# Mutational analysis of a nanobody against a plasmid maintenance system killer protein

The starting design is a nanobody (VHH) that sits against helices and neighbouring loops of a bacterial plasmid maintenance system killer protein, using all three complementarity-determining regions (CDRs) and part of its framework.

Target sequence: MATESDEASPQGPDQERAPPLYRDKRTARFANGERVREFQAFEEQAKKRLLILSAAVSRQGLMLLPSNRFEALGGDRKGQFSIRINQQWRICFEWPERSPRPFNIEIVDYH

Starting design: EVQLVESGGGVVQPGGSLRLSCVASRITFTNWEAAWYRQTPGNQRDWLATILSPGLIGYADSVKGRFTVSRDNAKNTVYLQMNSLRPEDTALYYCRDLSNDYWGQGTLVTVSS

Structure prediction before any mutation:
Amino acid sequence: MATESDEASPQGPDQERAPPLYRDKRTARFANGERVREFQAFEEQAKKRLLILSAAVSRQGLMLLPSNRFEALGGDRKGQFSIRINQQWRICFEWPERSPRPFNIEIVDYH
Amino acid sequence: EVQLVESGGGVVQPGGSLRLSCVASRITFTNWEAAWYRQTPGNQRDWLATILSPGLIGYADSVKGRFTVSRDNAKNTVYLQMNSLRPEDTALYYCRDLSNDYWGQGTLVTVSS
Repeated sequence: MATESDEASPQGPDQERAPPLYRDKRTARFANGERVREFQAFEEQAKKRLLILSAAVSRQGLMLLPSNRFEALGGDRKGQFSIRINQQWRICFEWPERSPRPFNIEIVDYH
Repeated sequence: EVQLVESGGGVVQPGGSLRLSCVASRITFTNWEAAWYRQTPGNQRDWLATILSPGLIGYADSVKGRFTVSRDNAKNTVYLQMNSLRPEDTALYYCRDLSNDYWGQGTLVTVSS
């Protein structure tokens, strides 16, 4: 019988309990304070929204802030949620009910 | 096993200043993403400030301009400098590690004449 692979995560067995906070390198670099060329035009809006998400204690808190325009996503992103940076760009993330925090956070060009 | 310990709370007069510290033990963070909250009896915790990186810091409107969050990664410490304190700043202050969702025990700040 094949054993269940715990190596699906890039960080080994301890990672099976904790998915990465950021989904892609671009978002992780931005969160670390680096300039990201693709985000330059809306950098301050992106910073504000990322800080709001990072500090949230629950999905309900995100839903109660109207400027977030919180959405549960479908299609290729089923199981994810988003909050808006602007009309085009969003922060997408996973946050199942039993998780204490969001994870796989990604700044996405969402048309 | 990982512990966050807040300190620096106390009694201070209105207009005064305090610096809170939050020290992580038994783990070293390479990039400590942290936040400060406060709570008064009978109310939910209010977010105050977040530091994700030196260039990505945010504050709640109620404390902007009066409070400053900073960190010293070498000391595994995050700070909250609180200036121009008001009686409504009286609360139990908590730090939180955002990456792993650890909370400290809280440190009490009382602003009273």

Numbering is sequential along each chain and follows no antibody scheme. Target residues are identified as such; all others belong to the binder.

In CDR2, Thr50, Leu52 and Leu56 gather around target Leu51, with Leu56 also reaching target Phe30, Ala31 and Lys47. In CDR1, Asn31 and Glu33 hydrogen-bond to target Asn32 and Tyr22, respectively. Framework residues Tyr37 and Trp47 meet target Ala55. In CDR3, Arg96 hydrogen-bonds to the backbone of target Ala56, and the Ser99 backbone to target Arg101.

All structures and outcomes here reflect a prediction model's view of the interface, not laboratory measurements.

## 1. Leu52Asp

Leu52Asp is predicted to weaken binding relative to the starting design. Leu52 rests against target Leu50, Leu51 and Ser54, whereas the variant cannot be placed reliably. A carboxylate probably suits this largely nonpolar surface poorly.

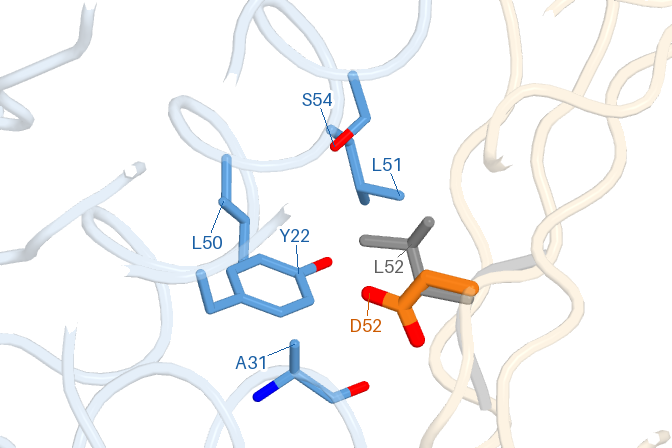
Leu52Asp laid onto the earlier pose, with the old side chain gray, the new one orange and target residues, including Leu50, Leu51 and Ser54, blue. Only one of the repeated predictions is pictured each time, with dashes for its possible hydrogen bonds; only those that persist from model to model count as bonds in the text.

## 2. Thr50Met

With Thr50Met, computed binding goes down. Thr50 touches target Leu51, and the methionine variant has no dependable pose. The longer side chain may not fit so close to the helix.

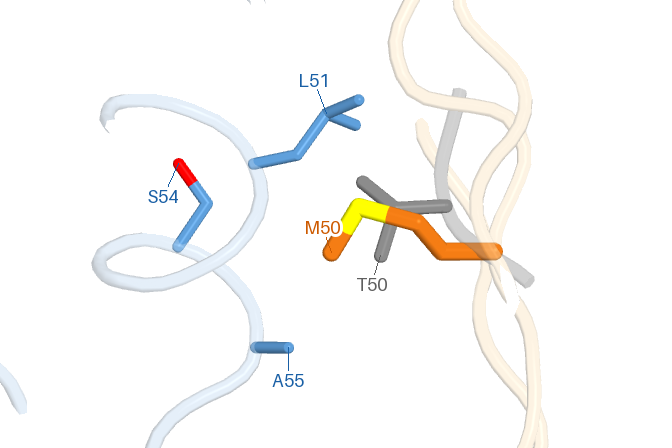
Thr50Met beside target Leu51, Ser54 and Ala55.

## 3. Glu33Lys + Leu56Phe + Ser99Tyr

The modelled interface improves greatly with Glu33Lys + Leu56Phe + Ser99Tyr, which becomes the best design so far. Lys33 gives up glutamate's hydrogen bond to target Tyr22, instead lying against target Tyr22 and Ala31 and hydrogen-bonding to target Asn32. Phe56 keeps leucine's partners and adds target Leu50. Tyr99 retains the backbone bond to target Arg101 while reaching target Glu7, Ala8 and Leu21.

Leu52 loses contact with target Ser54, and Ser53 its bond to the backbone of target Ala31. Greater burial by the new side chains plausibly outweighs these losses, although this variant alone cannot apportion the credit.

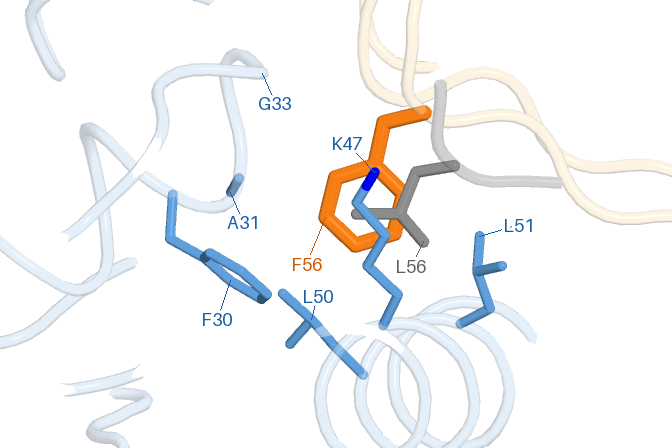
Leu56Phe among target Phe30, Ala31, Lys47, Leu50 and Leu51.

## 4. Asn31Lys + Ser53Val + Gly58Trp

Predicted binding is much weaker with Asn31Lys + Ser53Val + Gly58Trp. Beforehand, Asn31 hydrogen-bonds to target Asn32, Ser53 bonds to the backbone of target Asn32 and Gly33, and Gly58 grazes target Leu51. No reliable pose emerges afterwards. Valine lacks serine's hydroxyl and tryptophan adds considerable bulk, but the effects of the mutations cannot be separated.

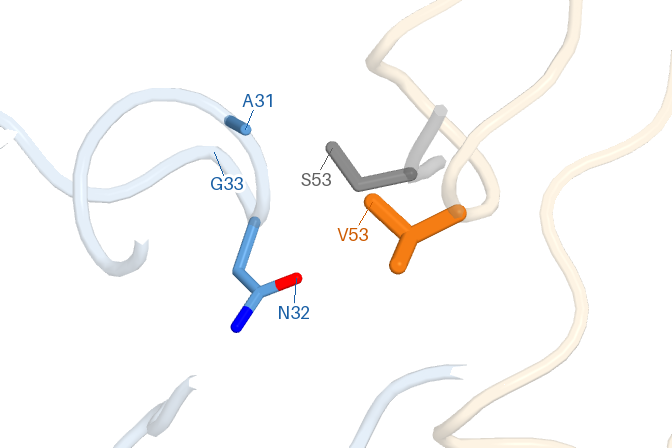
Ser53Val laid onto the earlier pose, near target Ala31, Asn32 and Gly33.

## 5. Gly58Arg

The Gly58Arg variant is expected to be a much weaker binder. Where glycine only skims target Leu51, arginine leans on target Leu51 and Ile52, and the nanobody moves. A large side chain here may make its contacts at the expense of the overall fit.

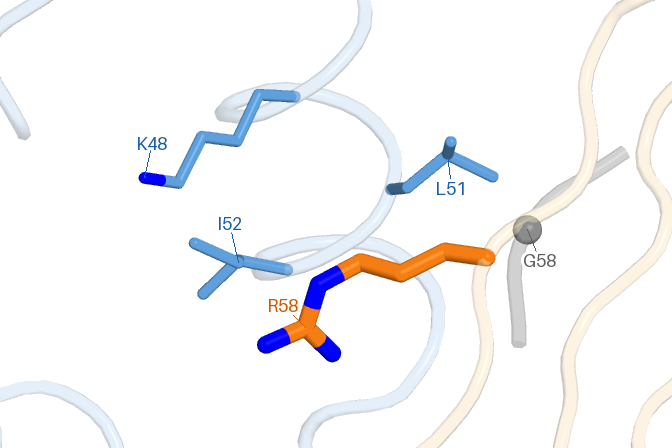
Gly58Arg with target Lys48, Leu51 and Ile52.

## 6. Phe29Trp + Lys33His + Arg96Asn

Under Phe29Trp + Lys33His + Arg96Asn, the modelled interface deteriorates sharply. Position 29 has no consistent target contact with either ring. His33 touches and hydrogen-bonds to target Tyr22 but misses target Ala31 and Asn32. Asn96 bonds to target Arg101 in place of the backbone of target Ala56.

In the altered pose, Asp101 gains a salt bridge to target Arg101, while Asn31, Leu98 and the Tyr99 backbone lose their links to target Asn32, Ser54 and Arg101, respectively. Shorter side chains at 33 and 96 are plausible causes, though neither is isolated.

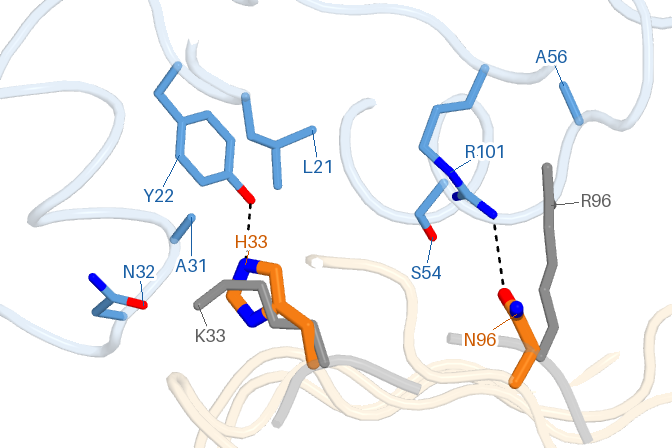
Lys33His and Arg96Asn with target Tyr22, Ala31, Asn32, Ala56 and Arg101.

## 7. Ser53Tyr

Ser53Tyr is predicted to weaken binding substantially. Tyrosine lies against target Asn32 and Gly33 without forming serine's hydrogen bonds to their backbone. Its hydroxyl probably sits too far out to replace that of serine.

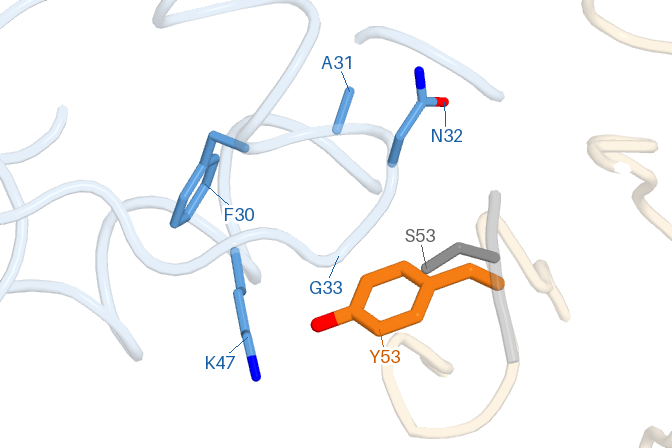
Ser53Tyr next to target Ala31, Asn32 and Gly33.

## 8. Arg96Tyr

Computed binding drops steeply with Arg96Tyr. Arginine reaches the backbone of target Ala56, while the variant's placement is uncertain. A rigid ring seems a poor substitute for a long, flexible hydrogen-bond donor.

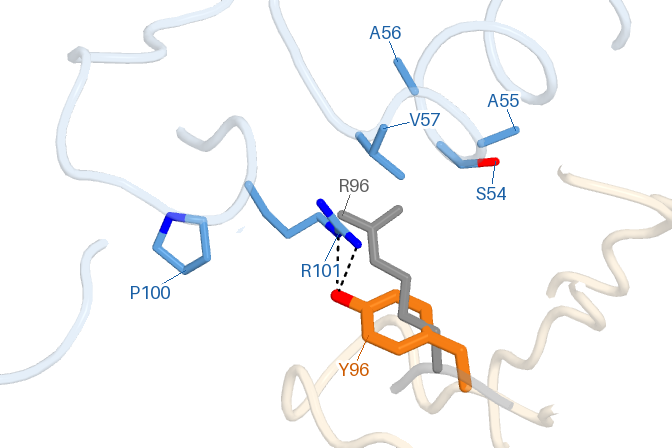
Arg96Tyr with target Ala55, Ala56, Pro100 and Arg101.

## 9. Lys33Val

Lys33Val makes predicted binding much weaker. The model settles on no trustworthy pose. Short and nonpolar, valine presumably cannot both span target Tyr22 and Ala31 and engage target Asn32 as lysine does.

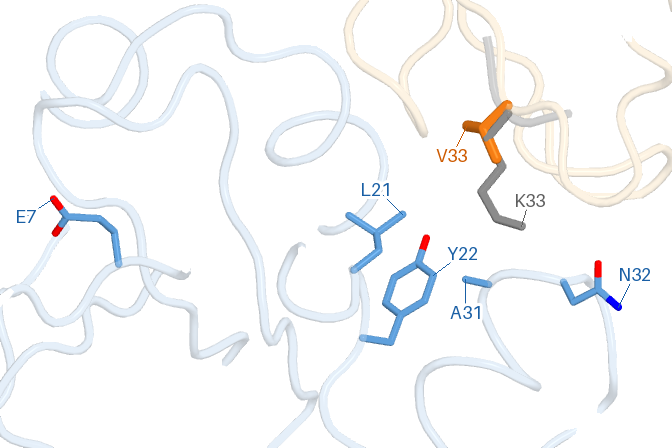
Lys33Val near target Tyr22, Ala31 and Asn32.

## 10. Lys33Glu

Lys33Glu restores the starting residue, and the modelled interface deteriorates severely. Although glutamate bonds to target Tyr22 in the starting design, it yields no reliable pose alongside Phe56 and Tyr99. Lysine therefore matters in this background, perhaps partly because its positive charge suits nearby target Glu7.

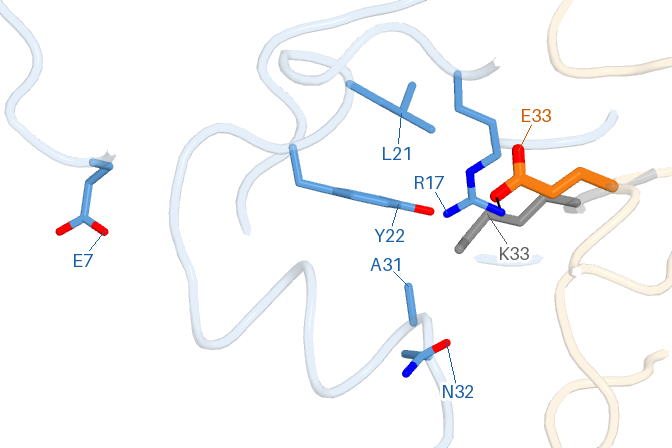
Lys33Glu with target Glu7, Arg17, Tyr22 and Asn32.

## 11. Lys33Arg

With Lys33Arg, the nanobody is expected to be a far weaker binder. Arginine only brushes target Tyr22, and the binder repositions. Arg96 gains a bond to the backbone of target Ala55, but Asn31 loses target Asn32 and Tyr37 loses target Val57. Positive charge alone appears insufficient; lysine's slimmer tip probably matters too.

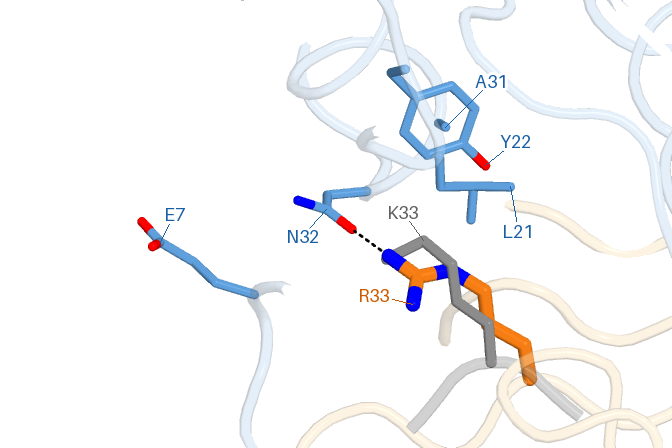
Lys33Arg beside target Glu7, Tyr22, Ala31 and Asn32.

## 12. Thr28Ile + Lys33Met + Tyr99Arg

Computed binding goes down for Thr28Ile + Lys33Met + Tyr99Arg. The pose changes, and position 28 has no stable partner before or after. Met33, lacking lysine's amine, makes only glancing contact with target Leu21 and Tyr22. Arg99 keeps the backbone bond to target Arg101 but loses tyrosine's contacts with target Glu7, Ala8 and Leu21. The losses at either 33 or 99 could contribute.

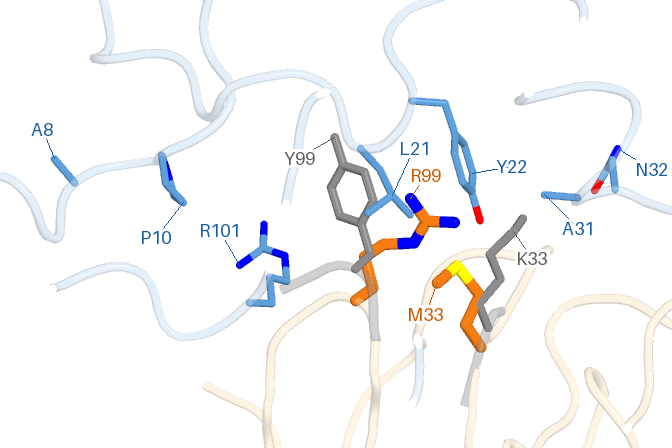
Tyr99Arg and Lys33Met with target Ala8, Leu21, Tyr22, Asn32 and Arg101.

## 13. Phe56Trp

Phe56Trp is predicted to weaken binding greatly. The larger ring gains target Gly33 but leaves target Leu51. As the nanobody shifts, Asn31 loses its bond to target Asn32 and Lys33 its contact with target Tyr22. This site appears to accommodate phenylalanine more readily than an indole.

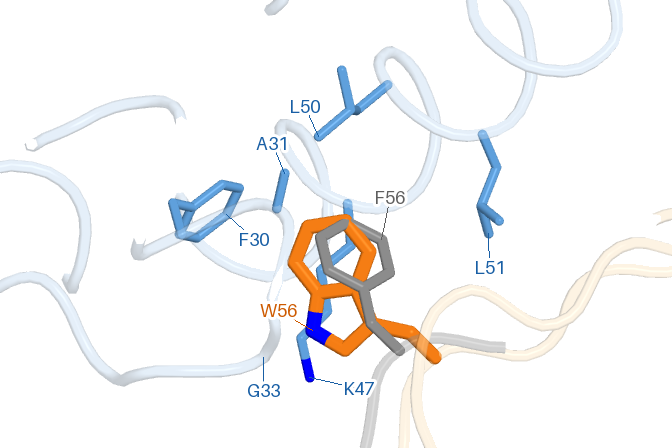
Phe56Trp among target Phe30, Gly33, Lys47, Leu50 and Leu51.

## 14. Asn100Tyr

Predicted binding is stronger with Asn100Tyr, and the mutation is carried forward. Asparagine scarcely meets target Arg101, whereas tyrosine nestles against target Ala8, Pro10, Gln15 and Ala18. Thr28 also gains a backbone-to-backbone hydrogen bond with target Ser9. Engaging the target's N-terminal segment apparently outweighs the lost links from Asn31 to target Asn32 and from Leu98 to target Ser54.

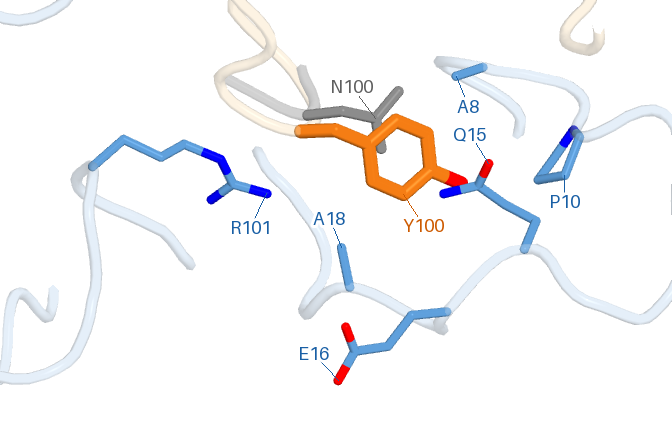
Asn100Tyr with target Ala8, Pro10, Gln15, Ala18 and Arg101.

## 15. Thr30Pro

Thr30Pro leaves computed binding about the same as in the best design so far and is not retained. Threonine lightly touches target residues 6 to 9, while proline sits against target Ala8 and Ser9. The Thr28 backbone bond moves from target Ser9 to Gln11, and Phe29 moves from target Ala8 to Pro10. Ile27 gains target Gln15, and Tyr99 loses target Glu7. These exchanges seem to cancel.

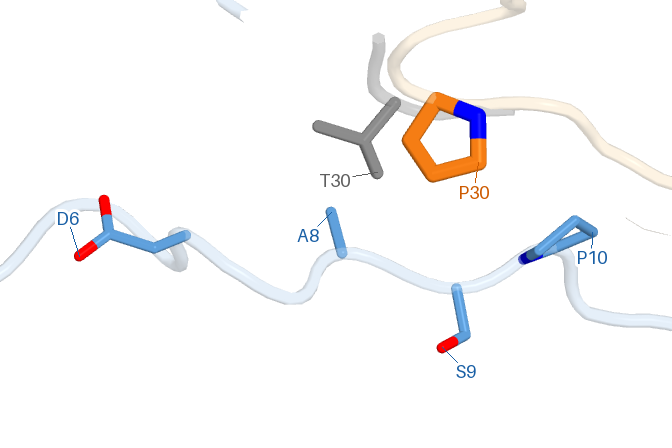
Thr30Pro alongside target Asp6, Ala8, Ser9 and Pro10.

## 16. Leu52Tyr + Phe56Tyr + Tyr99Phe

The modelled interface deteriorates greatly with Leu52Tyr + Phe56Tyr + Tyr99Phe. No reliable pose is available to show the new contacts. Leu52 and Phe56 share target Leu50 and Leu51, where extra bulk and hydroxyls may be unwelcome, and position 99 loses its hydroxyl near target Glu7. No single mutation can be held responsible.

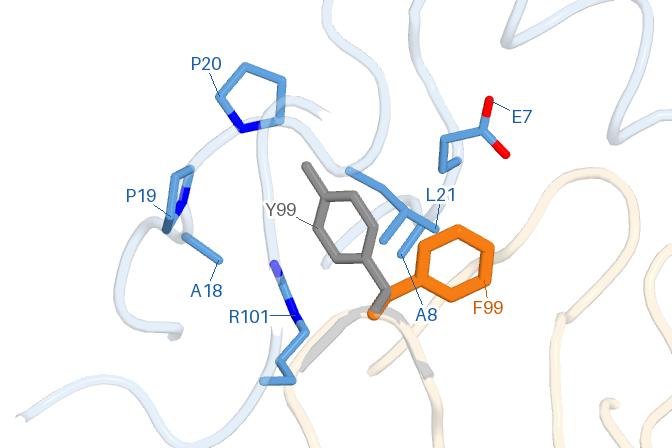
Tyr99Phe laid onto the earlier pose, with target Glu7, Ala8, Leu21 and Arg101.

## 17. Tyr100Ala

Tyr100Ala is expected to give a weaker binder. Alanine gives up the ring's contacts with target Ala8, Pro10, Gln15 and Ala18 and merely grazes target Arg101. Asn31 regains its bond to target Asn32, but Thr28, Phe29 and Tyr102 lose target Ser9, Ala8 and Gln15, respectively. This suggests that Tyr100 helps hold the target's N-terminal segment against the binder.

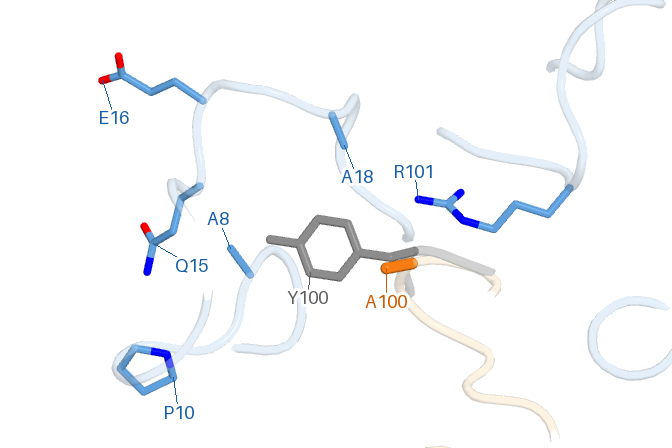
Tyr100Ala near target Ala8, Pro10, Gln15, Ala18 and Arg101.

## 18. Asp101Gly

Computed binding goes up with Asp101Gly, which is kept. Aspartate rests against target Pro100 and Arg101, while glycine hardly reaches them. Arg96 gains a hydrogen bond to the backbone of target Pro100, and Tyr102 loses its bond to target Gln15. Removing the carboxylate may free Arg96 to engage the target or let CDR3 relax.

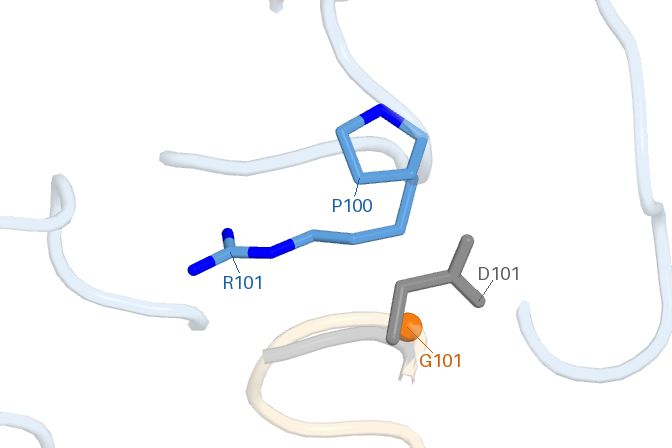
Asp101Gly beside target Pro100 and Arg101.

## The final design and what the target favors

The best design overall carries Glu33Lys + Leu56Phe + Ser99Tyr + Asn100Tyr + Asp101Gly. Its interface is confidently modelled, and its predicted binding is much stronger than that of the starting design.

Final design: EVQLVESGGGVVQPGGSLRLSCVASRITFTNWKAAWYRQTPGNQRDWLATILSPGFIGYADSVKGRFTVSRDNAKNTVYLQMNSLRPEDTALYYCRDLYYGYWGQGTLVTVSS

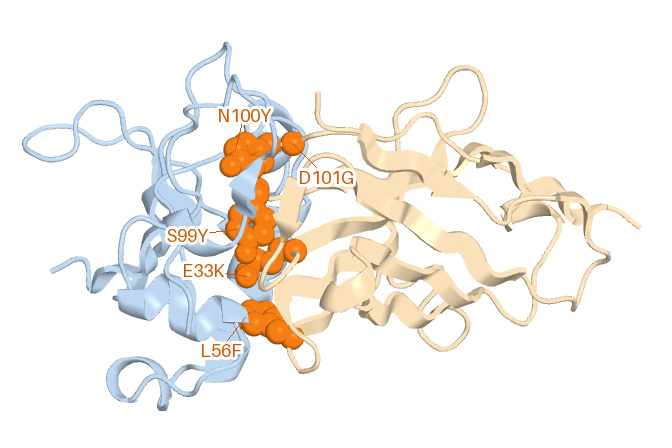
The final complex, with the target pale blue, the binder pale orange and side chains that differ from the start as orange spheres.

The predictions favor lysine at position 33, where it finally lies along target Tyr22 and Ala31, hydrogen-bonds to target Asn32 and forms a salt bridge with target Glu7. They also favor closely fitting nonpolar side chains, Leu52 and Phe56, against target Leu50 and Leu51, with small residues at 50, 53 and 58.

In CDR3, the preferred pattern is a long hydrogen-bond donor, Arg96, for the backbone of target Ala56 and Pro100, tyrosines at 99 and 100 against the target's N-terminal segment, and glycine at 101. The CDR1 backbone pairs with that same segment, and position 30 tolerates proline. Framework Tyr37, Trp47 and Trp103 together cover target Ala55 and Val57, although their requirements are untested.

The predictions argue against valine, glutamate or even arginine at 33, a negative charge at 52, tryptophan at 56, tyrosine at 96, alanine at 100, and added bulk at 50, 53 or 58.